# Editing a minibinder against enoyl-CoA hydratase

The target is enoyl-CoA hydratase.

Target sequence: MALTADSGVSWTLPRVVGPGRATDLLLFPRSIGAQEAYELGIANRVVPAADLRAEAEQVARALAAGPTVAYAALKESVAFGLTHSLEEALEKEDELQTRAGASEDHTIAVRAFVNKEKPVYRGR

Starting binder: QIFAFDLSNGFIIGVGISEDGELIVSNDEILAIAQIMQRKLANGKFDDAEELLKKAFDIIFSYPLSEYEKMAKELTEFLEEAAADD

The predicted pose of the binder on its target:
């Protein structure tokens, strides 16, 4: 079984597990158990198979209760930084922060902070 | 076999993995579900939000990891339709 530059894995895998381990896995493909995937940084958590769907649903619910516009901006900033300089990444963060600061969720967060309340975000 | 994650944004770490090594979803897919769910909740459509979550995860768990591309296509189409109903 050959895992070559298909689906960008030769770009993403080294960024997750490091170039040494990535090269080894690509040259000598094998199945990786859940605990090893966790230790390599491929997975953020390991749960019993019977709980997998419930845990994933809970993650979605937690994100749905939070400032999803800000979450999306955060993911975009991380992805941008992978291919750009620190200076360029800082400029991108400023752009994204300006966009997030104009959002309704930012206004909700500021109001909740001033009023010492829990914010109820709307995703805009 | 290396567990595949959504590679569209270049650096994706899976949300979780089963003891059997099955992929749950990528960060992009989970966030997309959450965004649409959040809008339905904000509009008071609580039953619609629950139905969205259930159907999205039904799609995810109906495919083996080897058919990730098929799962992602079906899920994307479903989420686009659900978002248009706002």

All structures and binding changes here are computed rather than measured, and reflect how a model judges each variant's interface.

## Design 1: N43→E/F61→I

The binder's N43, in its second helix, has no lasting contact with the target. F61, in its third helix, rests against the target's L52 and R53.

N43→E/F61→I makes predicted binding no different, so the starting design stays. E43 is also out of contact, while I61 keeps R53 and loses L52. The binder's I17 and E19 pick up contacts along a target strand, which may offset the smaller side chain.

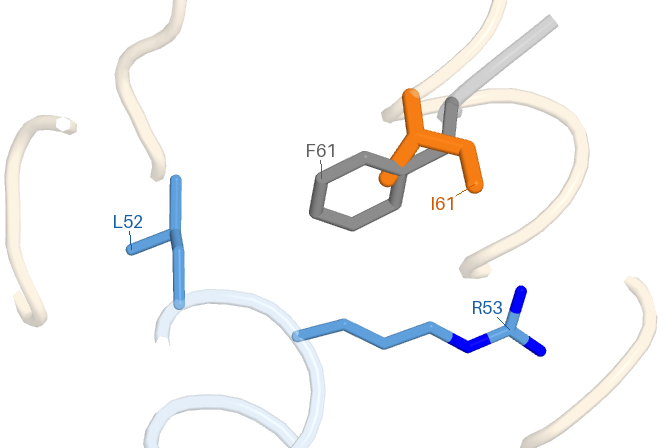
F61→I beside the target's L52 and R53, with the old side chain in gray, the new one in orange and target residues in blue. Each close-up shows one of several predicted models, with close polar atoms joined by dashes; a bond that most other predictions lack is treated as absent in the text.

## Design 2: L7→Q/S18→W

L7, in the binder's first helix, lies against the target's G8 and T12. S18, in its first strand, only grazes the target's A34.

The model says L7→Q/S18→W leaves the interface intact, and neither edit is kept. The pose shifts, with W18 settling against the target's A34 and Q7 just brushing G8 and T12. One hydrophobic contact may simply be replacing another.

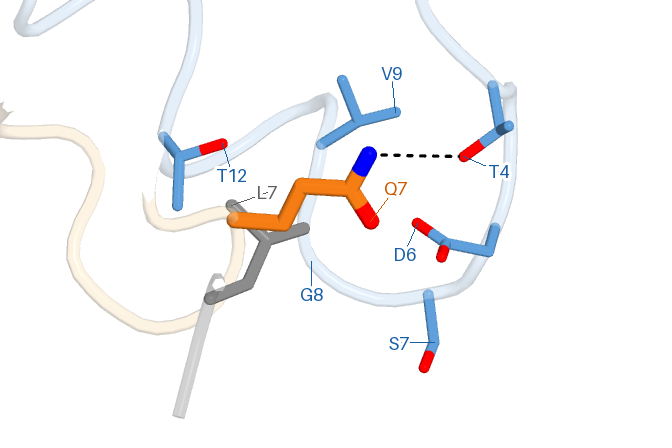
L7→Q near the target's S7, G8, V9 and T12.

## Design 3: L53→V

The binder's L53 sits in the third helix, against the target's R61.

With L53→V, predicted binding stays put, and the starting design remains. V53 meets the target's E57 instead, while the binder's M37 gains contact with R61. A shorter nonpolar side chain seems adequate here.

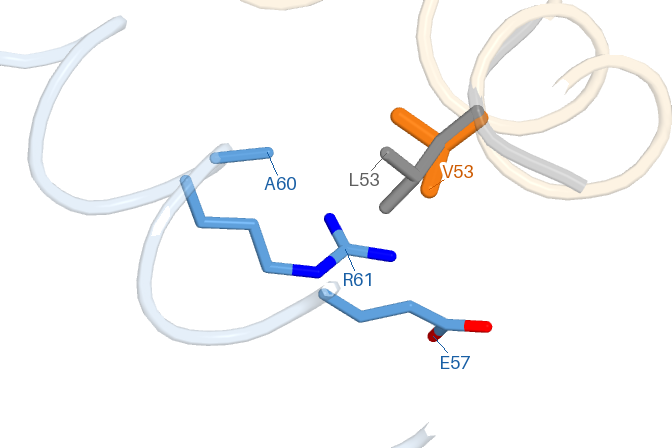
L53→V with the target's E57, A60 and R61.

## Design 4: V15→I/G16→I

Both positions lie in the binder's first strand. V15 makes only glancing contact with the target's R45, and G16 has no steady partner.

Per the model, V15→I/G16→I probably boosts affinity, making this the best design so far. I15 nestles against the target's I42 and A43 and hydrogen-bonds through its backbone to N44. I16 reaches the target's R45, V47 and L52, and the binder's I17 pairs its backbone with V47.

Isoleucine favors strand geometry, whereas glycine is flexible and has no side chain to bury. The pair plausibly steadies the binder's strand against the target's and adds hydrophobic contact, though neither edit can be credited alone.

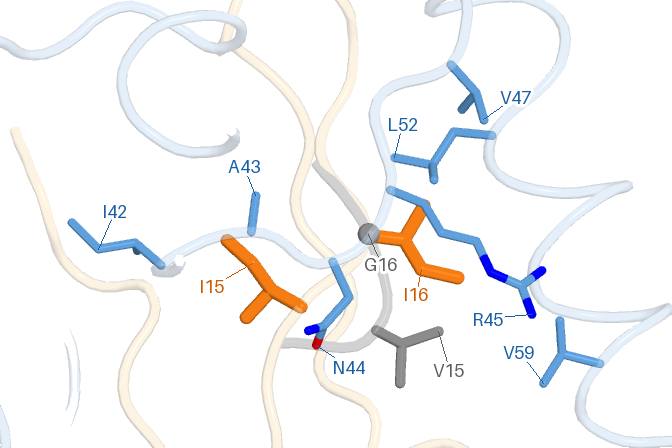
V15→I/G16→I alongside the target's I42, A43, N44, R45, V47 and L52.

## Design 5: L7→H/F57→E

In the best design so far, the binder's L7 has no consistent target contact. F57, in the third helix, covers the target's A56, E57 and A60.

L7→H/F57→E makes predicted binding far weaker, and both edits are dropped. The model can no longer place the binder with confidence, so there are no new contacts to read. F57→E is the likelier cause, since it would put a negative charge against two alanines and a glutamate, but it is not tested alone.

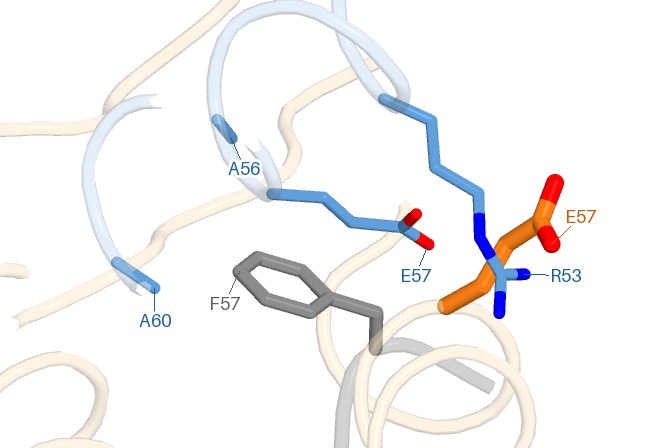
F57→E laid onto the earlier pose, near the target's R53, A56, E57 and A60.

## Design 6: L23→I

L23, in the binder's second strand, touches the target's A49 and L52.

The model says L23→I leaves the interface about as strong as before, and the edit is not kept. I23 holds on to L52 but loses A49, suggesting that this alanine contact contributes little.

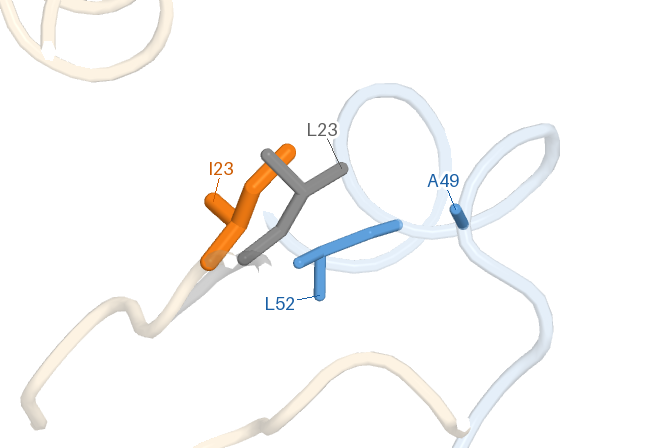
L23→I next to the target's A49 and L52.

## Design 7: A34→M/Q35→R

These are neighbors in the binder's second helix. Its A34 fits against the target's A60, L63 and A64, and Q35 leans on the target's T68.

For A34→M/Q35→R, predicted binding goes down sharply, so the pair is discarded. M34 keeps L63 and A64 but loses A60, and R35 finds no stable partner. Farther along, the binder's D28 loses its salt bridge to K75, and its L31 loses L63 and Y71. Methionine may be too bulky for this close approach and push the helix out of place, although the arginine could also contribute.

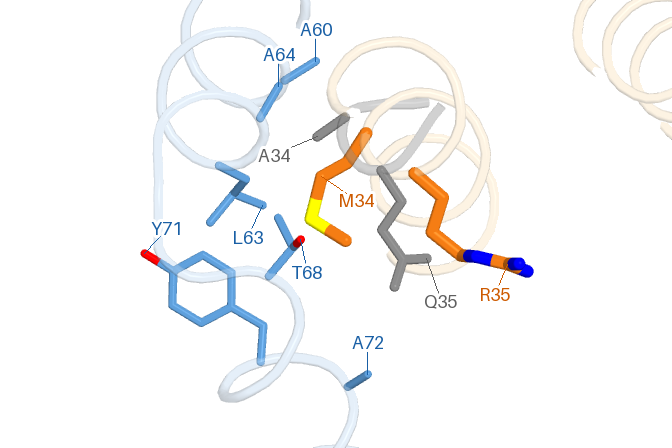
A34→M/Q35→R facing the target's A60, L63, A64 and T68.

## Design 8: I2→F/D85→S

I2, in the binder's opening loop, brushes the target's I42. D85, in the last helix, has no regular contact.

Per the model, I2→F/D85→S probably does not alter affinity, and the best design so far stands. F2 makes fuller contact with I42, while S85 remains uninvolved. Extra contact from a chain end may count for little.

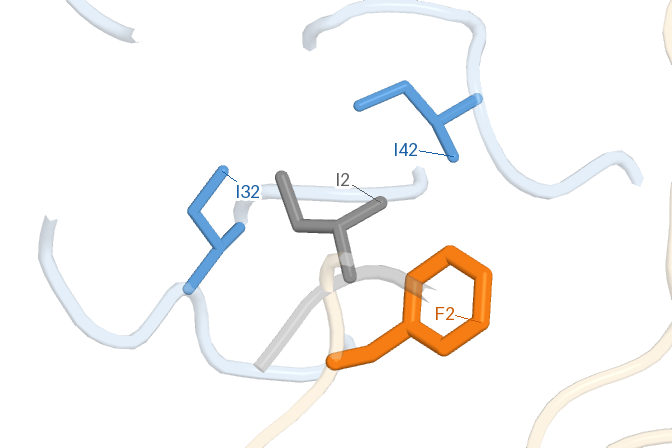
I2→F near the target's I32 and I42.

## Design 9: A34→T/L53→Q

The binder's A34 faces the target's A60, L63 and A64. Its L53 now lies along the target's E57 and R61.

A34→T/L53→Q makes predicted binding weaker, and neither edit is carried forward. T34 keeps the same neighbors, and Q53 hydrogen-bonds to R61 and the backbone of E57. However, the binder's I15 loses I42 and its L31 loses L63.

Both edits replace nonpolar side chains with polar ones, and the new hydrogen bonds may not repay the cost of shedding water. Threonine could also crowd position 34, as methionine may have, but the blame cannot be divided.

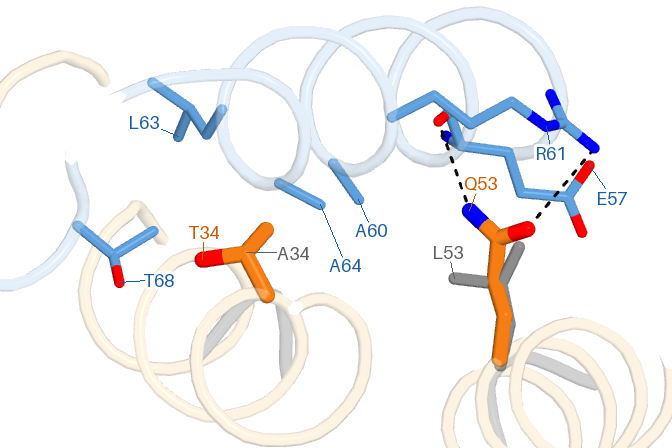
A34→T/L53→Q with the target's E57, A60, R61, L63 and A64.

## Design 10: L31→F

L31, in the binder's second helix, contacts the target's L63 and Y71.

The model says L31→F strengthens the interface, and this becomes the best design so far. F31 retains both partners and extends to the target's T68, A72 and K75. The broad ring probably fills a helical surface that leucine only partly covers, including the nonpolar stem of the lysine. As a lone edit, it can take the credit.

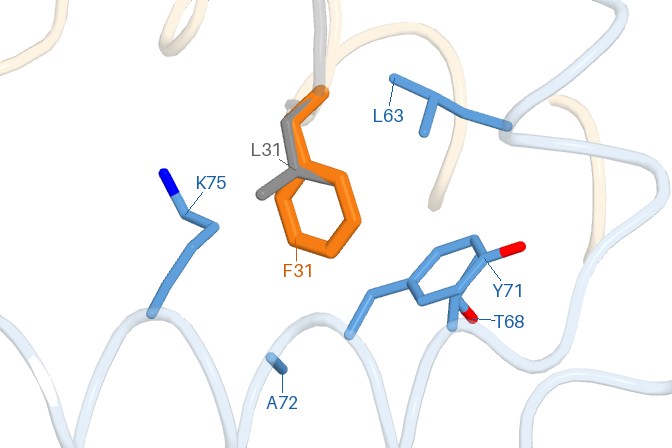
L31→F among the target's L63, T68, Y71, A72 and K75.

## Design 11: E19→R/I24→M

E19, in the loop after the binder's first strand, lies against the target's V46, V47 and P48 and forms a backbone hydrogen bond with V47. I24, in the second strand, skims the target's L52.

With E19→R/I24→M, predicted binding holds steady, and the edits are set aside. R19 keeps the backbone bond and the contacts with V46 and P48, while M24 stays marginal. Position 19 appears to work largely through its backbone, which would explain why reversing its charge is tolerated.

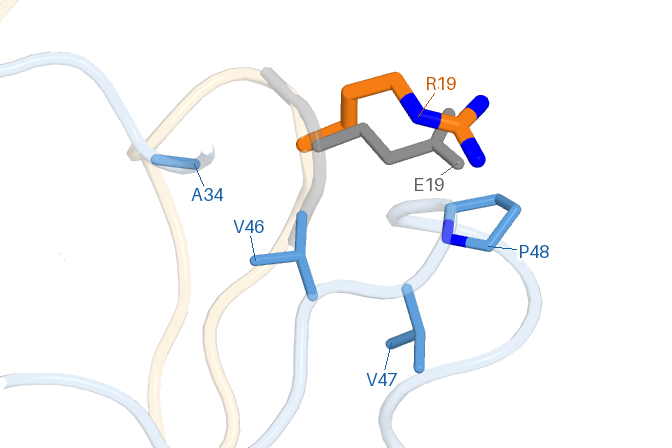
E19→R beside the target's V46, V47 and P48.

## Design 12: Q38→L/F61→Y

Q38, in the binder's second helix, hydrogen-bonds to the target's T68 and to the backbone at A64, G66 and G123, and also touches R122. The binder's F61 rests on the target's L52 and R53.

Per the model, Q38→L/F61→Y probably lowers affinity a great deal, and the pair is rejected. No reliable binding arrangement emerges. Leucine cannot make glutamine's side-chain hydrogen bonds, and position 61 has already tolerated isoleucine. That points toward Q38→L, without clearing tyrosine's added hydroxyl.

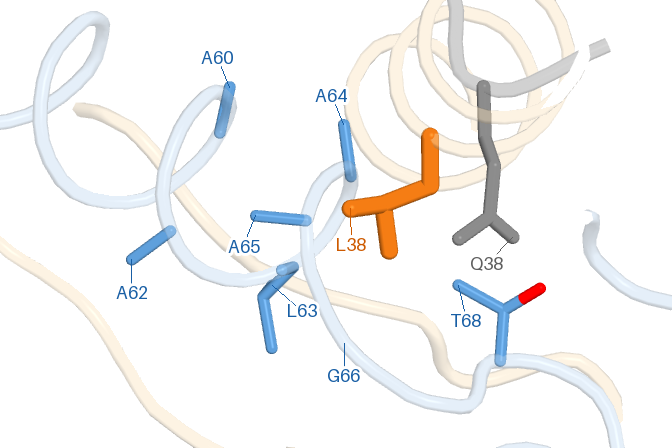
Q38→L laid onto the earlier pose, near the target's A64, G66 and T68.

## Design 13: F5→L

F5, in the binder's first helix, has no persistent target contact in the best design so far.

F5→L makes no real difference to predicted binding and is not kept. L5 is equally out of contact, so a quiet result fits.

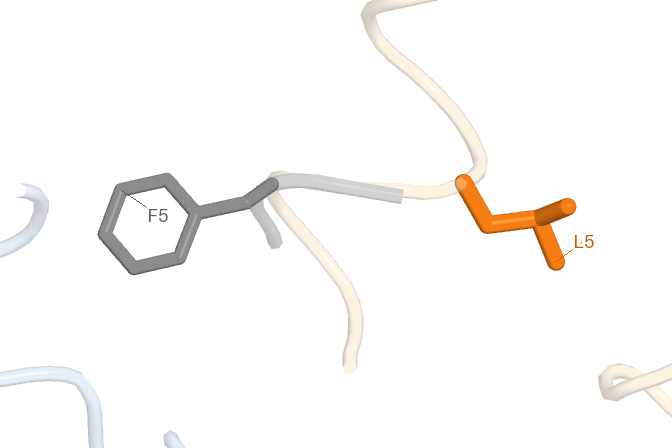
F5→L with the old binder laid onto the new pose and no target residue close enough to draw.

## Design 14: S18→D

The binder's S18, in the first strand, now sits against the target's A49.

The model says S18→D weakens the interface, so serine stays. The pose shifts, D18 has no steady partner, and the binder's E19 loses the target's V46. Tryptophan was tolerated here in design 2, on the starting binder, so size is an unlikely explanation. More plausibly, a charged, poor strand former is unwelcome beside this nonpolar surface.

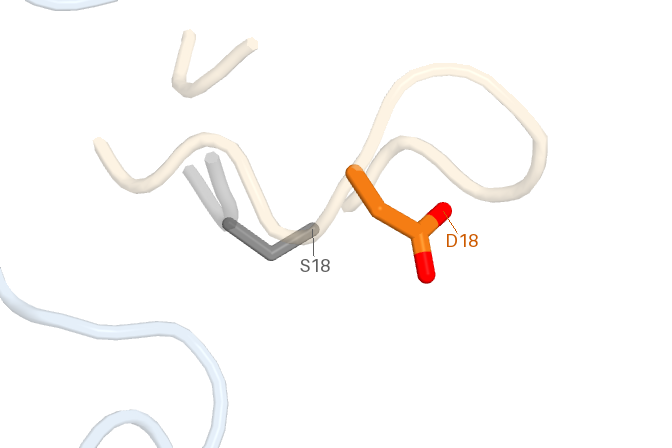
S18→D with the old binder laid onto the new pose and no target residue near enough to show.

## Design 15: I2→W/L23→Y

The binder's I2 lightly contacts the target's S31, I32 and I42, while its L23 touches the target's A49 and L52.

For I2→W/L23→Y, predicted binding stays level, and neither edit is adopted. W2 spreads over the target's L25, I32 and I42, while Y23 loses A49 and only grazes L52. The changes may cancel, or both positions may matter little, as designs 6 and 8 suggest.

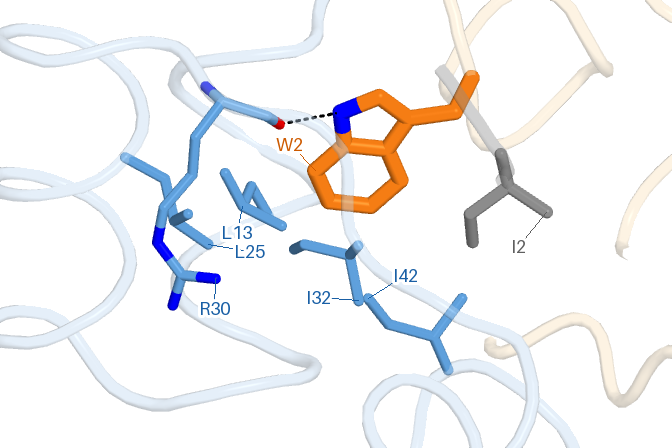
I2→W near the target's L25, I32 and I42, with the old binder laid onto the new pose.

## Design 16: S8→A

S8, in the binder's first helix, is just within reach of the target's S7 and V9.

Per the model, S8→A probably leaves affinity unchanged, so it is not kept. A8 meets the target's L13, but this small nonpolar contact apparently adds little.

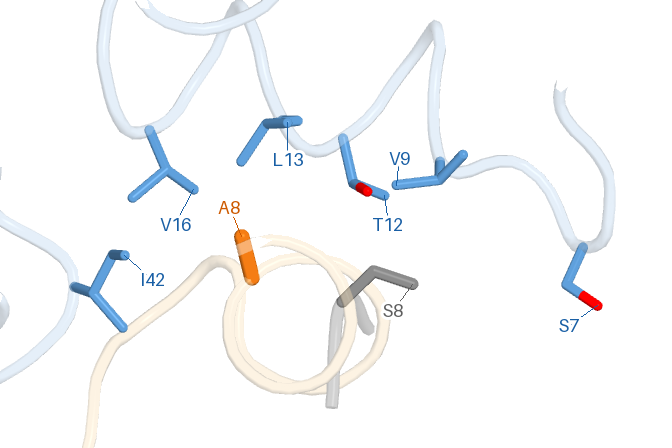
S8→A near the target's S7, V9 and L13.

## Design 17: Q38→E

The binder's Q38 is hydrogen-bonded to the target's T68 and the backbone of A64, G66 and G123.

Q38→E makes predicted binding weaker, and glutamine stays. E38 occupies much the same place and bonds to T68 and G123, but loses the bonds to A64 and G66. It also brings a negative charge near the target's D105.

Glutamine both donates and accepts hydrogen bonds, whereas charged glutamate only accepts them. Losing the donor, which leucine also lacks, probably leaves backbone carbonyls unsatisfied, and repulsion may add to the cost.

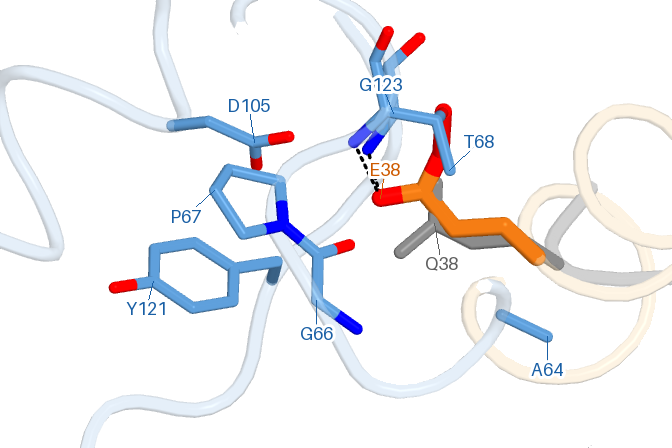
Q38→E among the target's A64, G66, T68, D105 and G123.

## Design 18: F11→L/F31→L

F11, in the binder's first helix, has faint contact with the target's V16. F31 spans the target's L63, T68, Y71, A72 and K75.

The model says F11→L/F31→L weakens the interface, and both phenylalanines stay. L11 has no steady contact, and L31 retreats to L63 and Y71. This mirrors design 10, so losing the ring at position 31 is the likely cause.

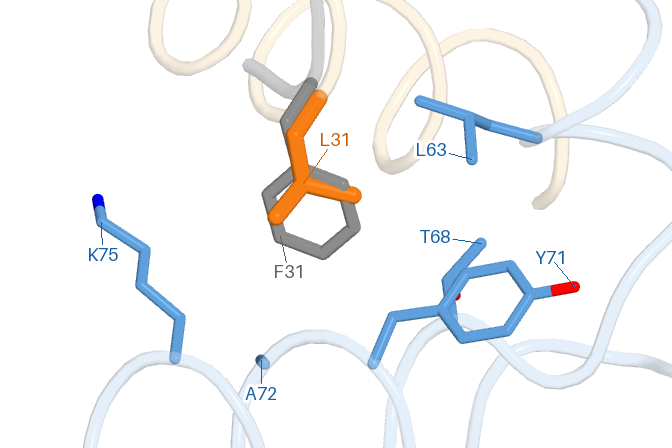
F31→L with the target's L63, T68, Y71, A72 and K75.

## The best design overall

Design 10, carrying V15→I/G16→I/L31→F, is the best overall. Its interface is confidently modelled, and it is predicted to bind far better than the starting design.

Final binder: QIFAFDLSNGFIIGIIISEDGELIVSNDEIFAIAQIMQRKLANGKFDDAEELLKKAFDIIFSYPLSEYEKMAKELTEFLEEAAADD

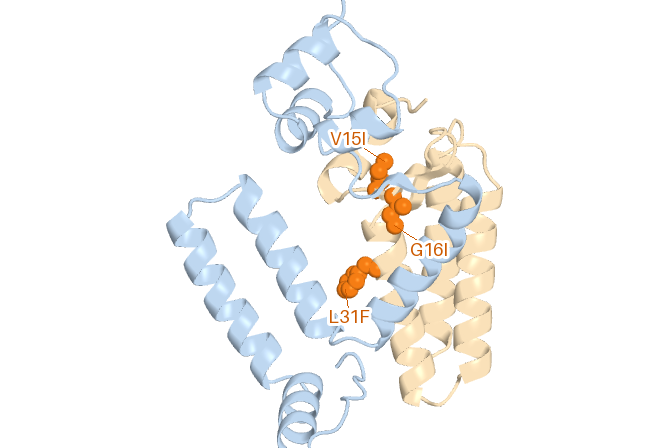
The whole final complex, with the target in pale blue, the binder in pale orange and the side chains changed by V15→I/G16→I/L31→F as orange spheres.

## What this target wants

The predictions favor a hydrophobic binder strand running along the target's I42 to V47. Isoleucines at binder positions 15 and 16 help as a pair, with backbone hydrogen bonds from positions 15, 17 and 19 holding the strand in place.

In the binder's second helix, they favor phenylalanine at 31 to cover the surface around the target's Y71, and glutamine at 38 to satisfy the target's backbone. They also favor keeping the small A34, and F57 over the target's A56 and A60, though the evidence for both comes from paired edits.

The changes to avoid are aspartate at binder position 18, glutamate or probably leucine at 38, and probably extra bulk at 34 or negative charge at 57. Added contact from the binder's opening loop or first helix brings no predicted gain in these designs.